# Mutating a nanobody against a GCN5-related N-acetyltransferase

The starting design was a 122-residue nanobody directed at a GCN5-related N-acetyltransferase from Qipengyuania, possibly one domain of the protein. All structures and binding changes described here were computed, not observed in experiments.

Target: MSRENLVDQWFALTRERMPGLAEQRDWPVRMDHCFMRILLDNALGAKWNDEIPAPAYRNVPPEVIERAIALGEAAISGDEDLAELNRNSLGWRGKG

Starting nanobody: QVQLVESGGGLVQAGGSLRLSCAASGSTSSIHGMGWYRQAPGKQRELVAVIISGRYTDYADSVEGRSTISSDNAKNTVYLQLSSLKPEDTAVYYCNAERWDRDDWYSYTEYWGQGTQVTVSS

The two are predicted to dock like this:
């Protein structure tokens, strides 16, 4: 998949689709940068900022973005629990 | 070949606002992203804001909530609106354009403007 297509899917997911569902789903986060954090952290199993330089869309390997997208889709479908993914992310960052 | 020309910098009081503009010319049809970086004296150049595909935005934490990036694709121009300016925002602001390689994820070409000085007085 081309970089353009993956980056577009990634931004659409984290900036539009998930924020648009957050209130309806009563998710623990509402803002687009929170979804990026949650998904990238879980795709890497660590604080993504420790692994990859900002900005993420430029520097994240394509296989990591693909995993992060798949996690976001699973959260939307209900196959993954977004609250648990958020807790994982905060735990790796020493926040909980 | 892409050429970037910034405008809109200057001296402003703390709490004030500025609008920076960057016009791209030349071979602009393949530009995937445009944005702004800044460099204060003695510091590394840092991301301020970027707009991808004329639509999706990303901001540095330091300016989130105080800045808006937008584009006029018909004019190949991006704008950065900065508000609630602080002395810490004093820097040279550089326009950046990036073109992504179709077949190599990690390859891209960057173009830079000459920079425009923003000075925020207390």
């Amino acid at each position: 998949m081309s970089r353009e297509n993956l980056v577009d899917q990634w931004f659409a997911l984290t900036r539009e689709r998930m924020p648009g569902l957050a209130e309806q789903r009563d998710w623990p986060v509402r803002m687009d940068h929170c979804f990026m954090r949650i998904l990238l952290d879980n795709a890497l199993g660590a604080k993504w900022n420790d692994e990859i330089p900002a900005p993420a869309y430029r520097n994240v390997p394509p296989e990591v973005i693909e995993r992060a997208i798949a996690l976001g889709e699973a959260a939307i479908s209900g196959d993954e629990d977004l609250a648990e993914l958020n807790r994982n992310s905060l735990g790796w960052r020493g926040k909980g | 070949q892409v050429q970037l020309v910034e405008s809109g910098g200057g001296l402003v009081q703390a709490g004030g606002s500025l609008r920076l503009s960057c016009a791209a010319s030349g071979s602009t049809s393949s530009i995937h992203g445009m944005g702004w970086y800044r460099q204060a004296p003695g510091k590394q150049r840092e991301l301020v804001a970027v707009i991808i595909s004329g639509r999706y935005t990303d901001y540095a934490d330091s300016v989130e909530g105080r800045s808006t990036i937008s584009s006029d694709n018909a004019k190949n121009t991006v704008y950065l609106q900065l508000s609630s300016l602080k002395p810490e925002d004093t820097a040279v602001y550089y326009c950046n354009a990036e073109r992504w390689d179709r077949d190599d994820w990690y390859s891209y070409t960057e173009y830079w403007g000459q920079g425009t000085q923003v000075t925020v007085s207390s």

Residues are numbered sequentially along each chain, without an antibody numbering scheme.

The nanobody sat on a largely helical surface. In CDR2, I52 and Y56 rested against target F11, while R55 and D58 formed salt bridges with target E16 and R15. In CDR3, W100 and W105 covered target R3 and V7, and E98 and E110 paired with target R58. This design served as the first lead.

## I52->L and Y56->L

Summary line: I52->L with Y56->L, and predicted binding. Direction: downward. Binder I52 had touched target F11 and Y57, and Y56 had lain against target F11, A12 and E16. The variant could not be placed reliably. Leucine is hydrophobic too, so shape may have mattered.

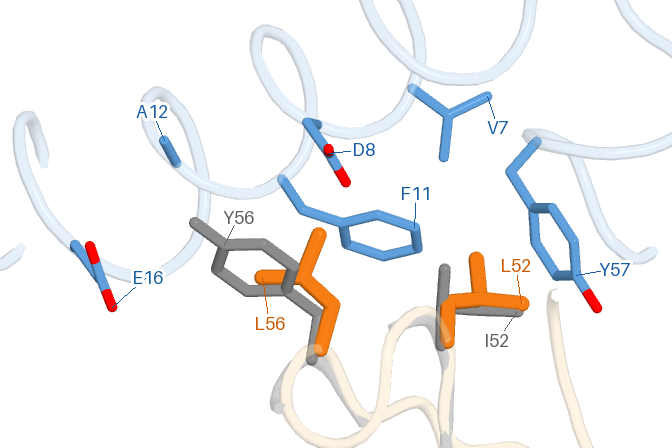
I52->L and Y56->L near target F11, E16 and Y57, with old side chains gray, new ones orange and target residues blue. These views use one predicted model apiece and draw its polar contacts as dashes; the text follows the consensus of the predictions, so the two can differ.

## I52->Y, D58->G and W105->F

I52->Y, D58->G and W105->F appeared to impair modelled binding. They enlarged a neighbor of target F11, removed the charge paired with target R15, and shrank the ring covering target R3, L6, V7 and P62. Without a dependable pose, the cause stayed open.

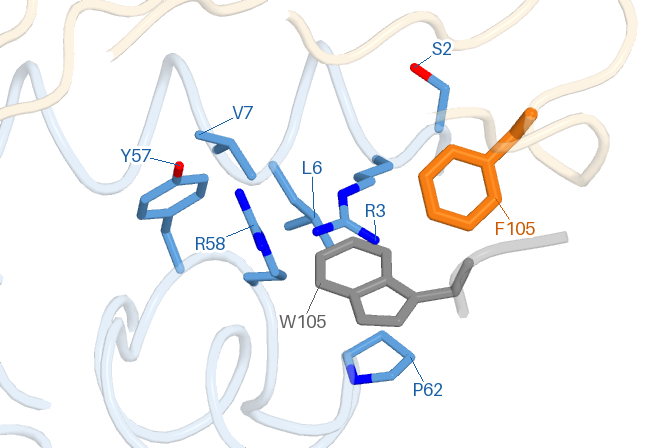
W105->F near target R3, L6, V7 and P62.

## Y56->G and Y106->W

The short version for Y56->G with Y106->W: likely worse binding in the model. Glycine removed the ring beside target F11, while tryptophan added bulk where binder Y106 had met target P62. The variant's placement was uncertain.

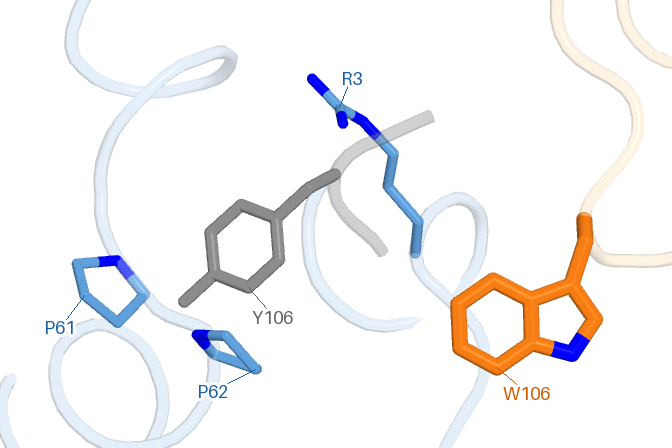
Y106->W near target R3, P61 and P62.

## S53->R and R102->A

For S53->R with R102->A, predicted binding moved upward, and this became the current lead. In CDR2, S53 had hydrogen-bonded to target D8; the longer, positive arginine formed salt bridges with both E4 and D8. CDR3 position 102 had no lasting contact either way. Charge pairing was the plausible explanation, though it was not tested alone.

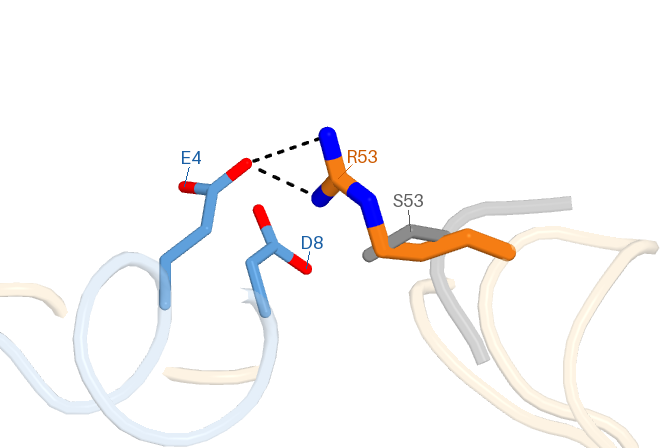
S53->R beside target E4 and D8.

## G33->A and E110->D

G33->A with E110->D appeared to improve computed binding, and both were kept. The new CDR1 methyl group grazed target Y57, and the shorter acid at 110 retained its salt bridge to target R58. Binder D58 gained contact with target M36 and D104 a backbone hydrogen bond to target R3, while framework Y37 lost its bond to target R58. Neither mutation could be credited separately.

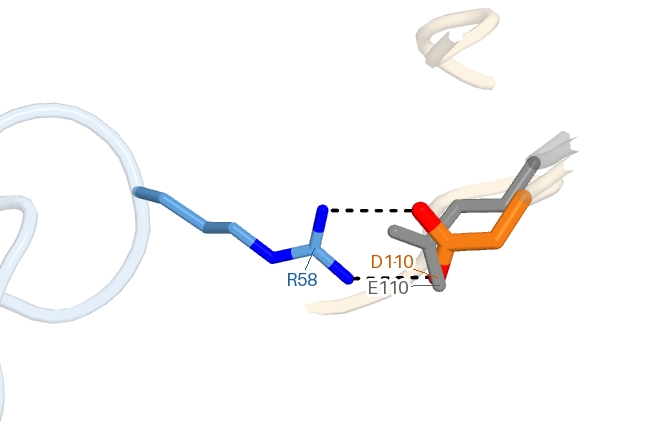
E110->D beside target R58.

## V50->R and I52->Q

In short, V50->R with I52->Q meant much worse predicted binding. Both CDR2 residues had rested against target Y57, and I52 against F11 too. The nanobody took a different pose, with R50 making no lasting contact and Q52 only brushing target M31. Polar side chains probably suited this aromatic patch poorly.

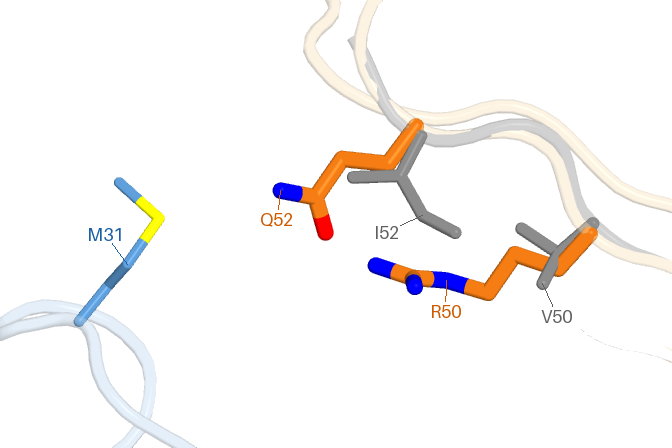
V50->R and I52->Q with target M31, the old binder overlaid on the new pose.

## M34->R, I52->V and D103->G

Summary line: M34->R, I52->V and D103->G, and predicted binding. Direction: upward, giving a new lead. Valine kept isoleucine's contacts with target F11 and Y57 using one carbon fewer. Binder position 34 stayed out of contact, G103 now skimmed target R3, and binder Y108 lost contact with that arginine. These small differences did not clearly explain the gain.

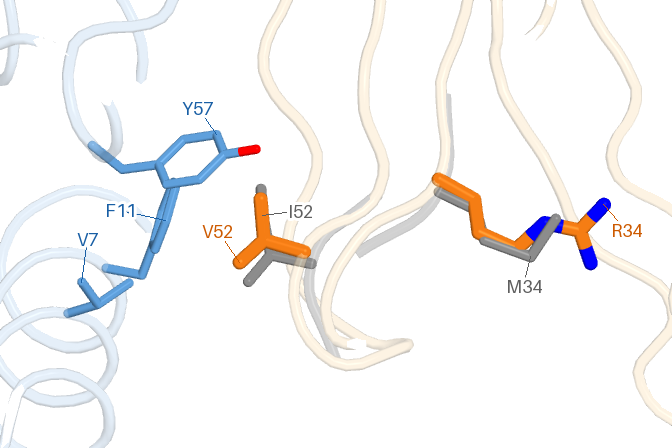
M34->R and I52->V, with target V7, F11 and Y57.

## G103->E and D104->G

G103->E with D104->G appeared to impair predicted binding severely. Position 103 lost its light touch on target R3, and binder residues 104 and 107 lost their backbone hydrogen bonds to it. Moving a glycine changes where a chain bends easily, so CDR3 may have lost a useful shape.

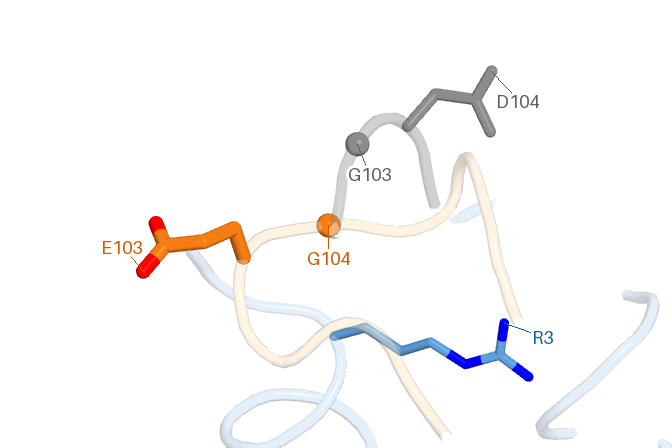
G103->E and D104->G near target R3, the old binder overlaid on the new pose.

## V52->I and R53->S

The short version for the reversions V52->I and R53->S: likely worse binding in the model. Isoleucine met target F11 and Y57 as valine had, but serine gave up the salt bridges to target E4 and D8. Other contacts shifted both ways. The lost charge pairing seemed the likelier cause.

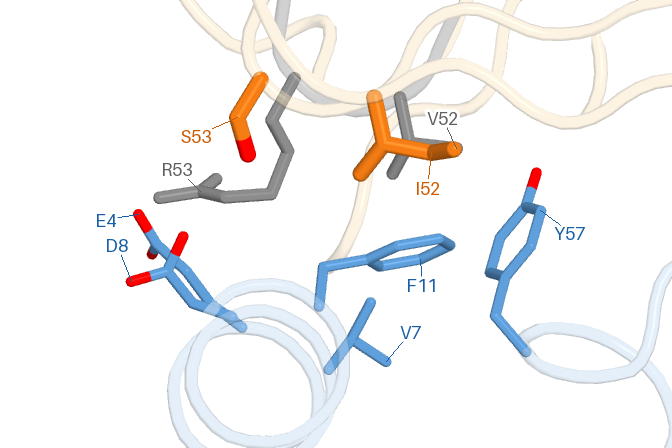
V52->I and R53->S near target E4, D8, F11 and Y57.

## S30->N and Y108->R

With S30->N and Y108->R, computed binding went up, and the variant became the current lead. CDR1 position 30 made no lasting contact before or after. Binder R108 lay against target R58 as tyrosine had, but lost the hydrogen bond to its backbone and brought positive charge near target R3 and R58. Binder W105 gained contact with target I65. Since like charges usually repel, the contacts explained this result poorly.

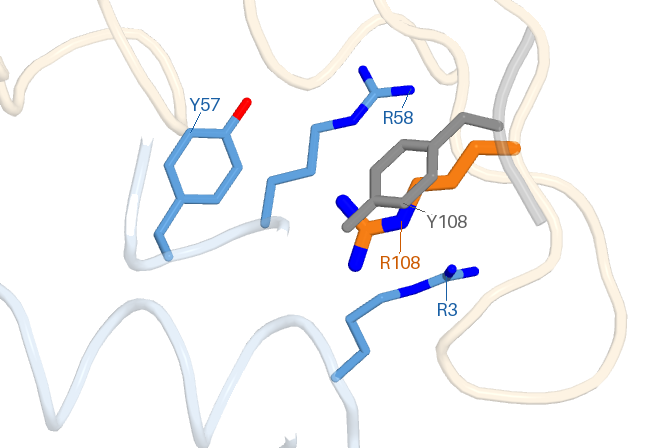
Y108->R near target R3, Y57 and R58.

## R53->S and R108->Y

R53->S with R108->Y appeared to weaken predicted binding greatly. The mutations removed the arginine paired with target D8 and the one lying against target R58, and no trustworthy pose emerged. Both residues had been tolerated in earlier designs, so context probably mattered.

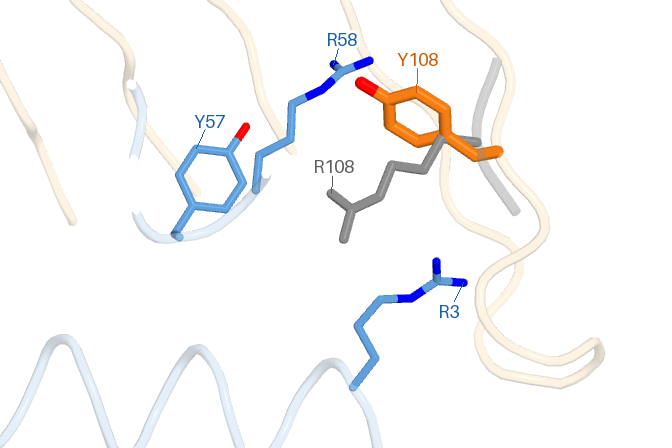
R108->Y near target R3, Y57 and R58.

## V50->P and S107->R

The short version for V50->P with S107->R: much worse expected binding. Proline still touched target Y57, but binder residues 107 and 101 lost their backbone hydrogen bonds to target R3. Proline may have strained its strand, or the added arginine may have unsettled CDR3.

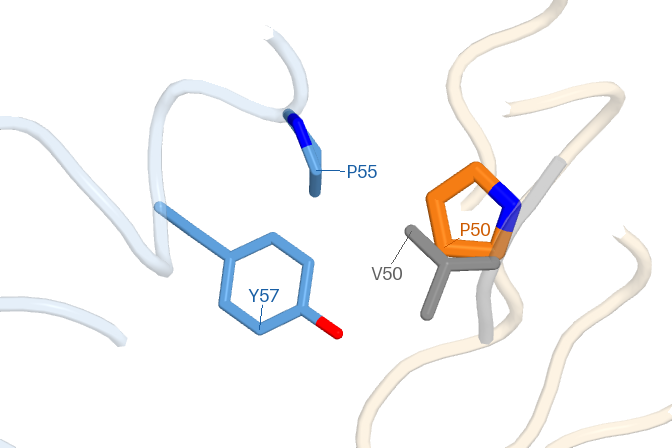
V50->P near target P55 and Y57.

## V52->F, T57->A and D58->Y

Summary line: V52->F, T57->A and D58->Y, and predicted binding. Direction: sharply downward. Binder F52 added target V7 to its contacts, and A57 kept the backbone hydrogen bond to target R15. Binder Y58 reached target A54 and P55 but forfeited the salt bridge to R15. Extra hydrophobic contact apparently did not make up for lost charge or possible crowding.

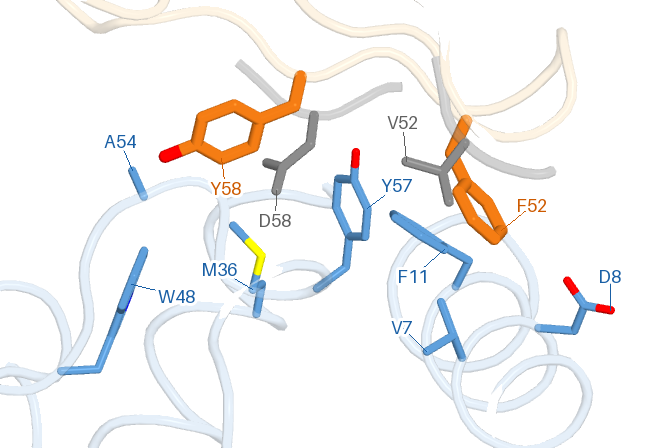
V52->F and D58->Y near target V7, F11, M36, A54 and Y57.

## R53->E and D101->E

R53->E with D101->E appeared to impair modelled binding badly. Glutamate at 53 replaced a salt bridge with a like charge beside target D8, probably causing repulsion. In CDR3, residues 101 and 107 also lost their backbone hydrogen bonds to target R3.

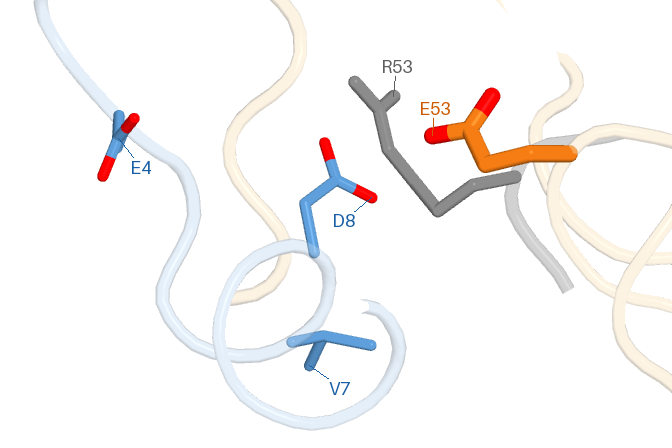
R53->E near target E4, V7 and D8.

## Y56->A and D101->P

In brief, Y56->A with D101->P gave far worse predicted binding. Tyrosine had spanned target F11, R15 and E16, whereas alanine only grazed R15. Proline, which lacks a backbone NH and restricts the chain, lost the bond to target R3. The pose shifted, drawing binder R53 off target E4 and D8.

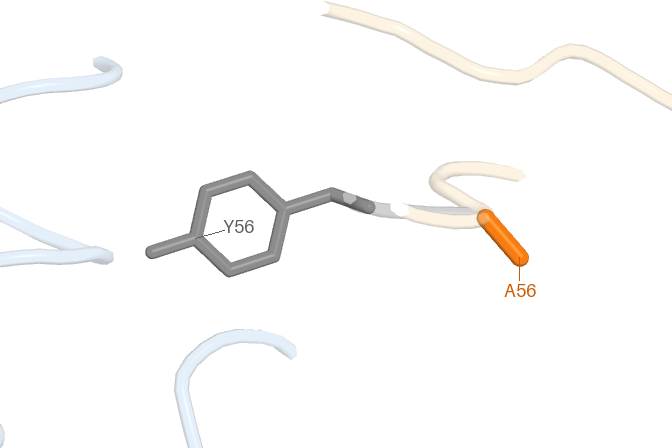
Y56->A, with the old binder overlaid on the new pose.

## D104->E and D110->S

For D104->E with D110->S, expected binding went steeply downward. Neutral serine could not keep the salt bridge to target R58, although binder Y37 regained its hydrogen bond there. Binder residues 101, 104 and 107 all lost backbone bonds to target R3. Either loss could have been responsible.

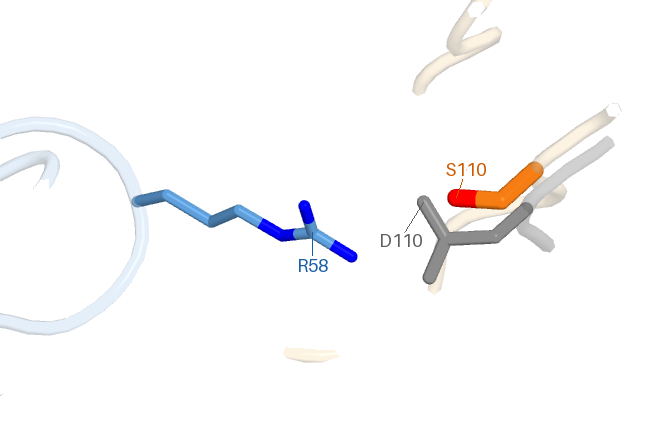
D110->S beside target R58.

## Y56->L and W105->V

Y56->L with W105->V appeared to reduce computed binding greatly. Leucine retained only target F11. Valine touched target V7, Y57 and R58, abandoning tryptophan's contacts with R3, L6, P62 and I65. The salt bridge from binder D58 to target R15 also disappeared. The smaller side chains probably could not cover what the rings had.

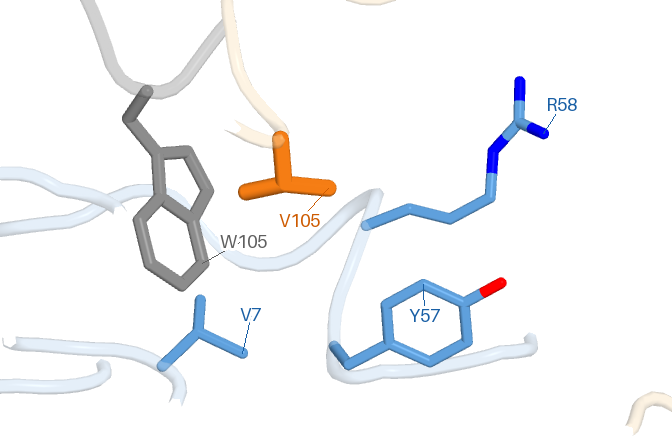
W105->V near target V7, Y57 and R58.

## H32->K and E98->Y

The short version for H32->K with E98->Y: likely much worse binding in the model. In CDR1, H32 had only brushed target E4, whereas binder E98 had hydrogen-bonded to target Y57 and paired with R58. Losing that acid seemed the likelier cause, but the variant could not be positioned reliably.

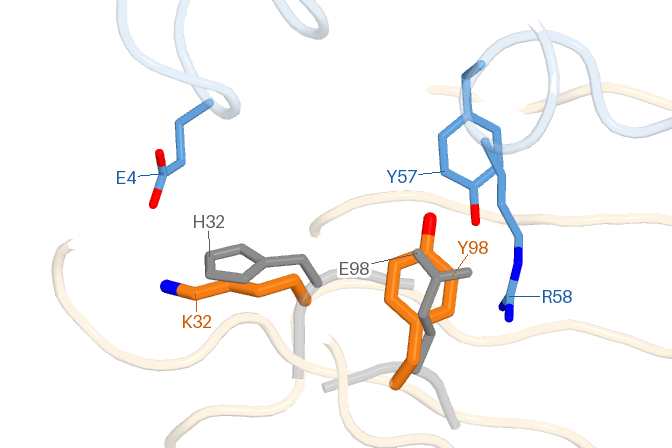
H32->K and E98->Y near target E4, Y57 and R58.

## What this target wants from a binder

The best design carried S30->N, G33->A, M34->R, I52->V, S53->R, R102->A, D103->G, Y108->R and E110->D. Its predicted binding was far better than the start's, with a confidently modelled interface.

Final nanobody: QVQLVESGGGLVQAGGSLRLSCAASGSTSNIHARGWYRQAPGKQRELVAVIVRGRYTDYADSVEGRSTISSDNAKNTVYLQLSSLKPEDTAVYYCNAERWDAGDWYSRTDYWGQGTQVTVSS

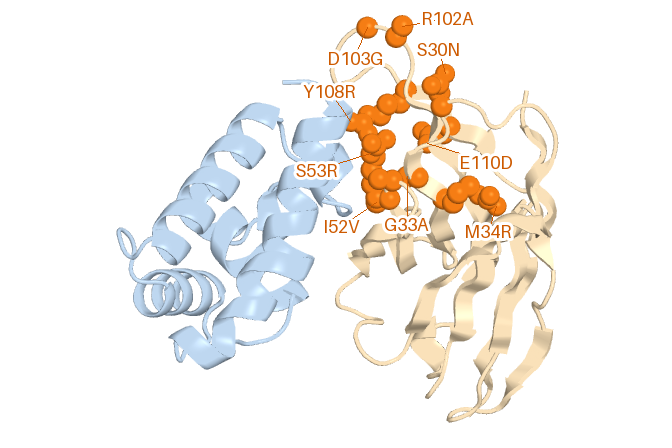
The final complex, with the target pale blue, the binder pale orange and side chains that differ from the start as orange spheres.

Every variant combined mutations, so preferences at single positions remain inferences. In CDR2, the predictions favored compact, branched hydrophobic residues at 50 and 52 against target Y57 and F11, with tyrosine at 56 spanning target F11, R15 and E16. They also favored complementary charges: arginine at 53 for target D8, and aspartate at 58 for target R15.

In CDR3, they favored acids at 98 and 110 for target R58, and tryptophan at 105 across target L6, V7, P62 and I65. Binder D101, D104 and S107 held target R3 through backbone hydrogen bonds, so loop shape probably mattered as well. Arginine at 108 belonged to the best design despite its like-charged neighbors.

The predictions argued against polar or bulky residues at 52, smaller ones at 56 or 105, an acid facing target D8, removing the acids paired with target R15 and R58, and disturbing the loop around target R3.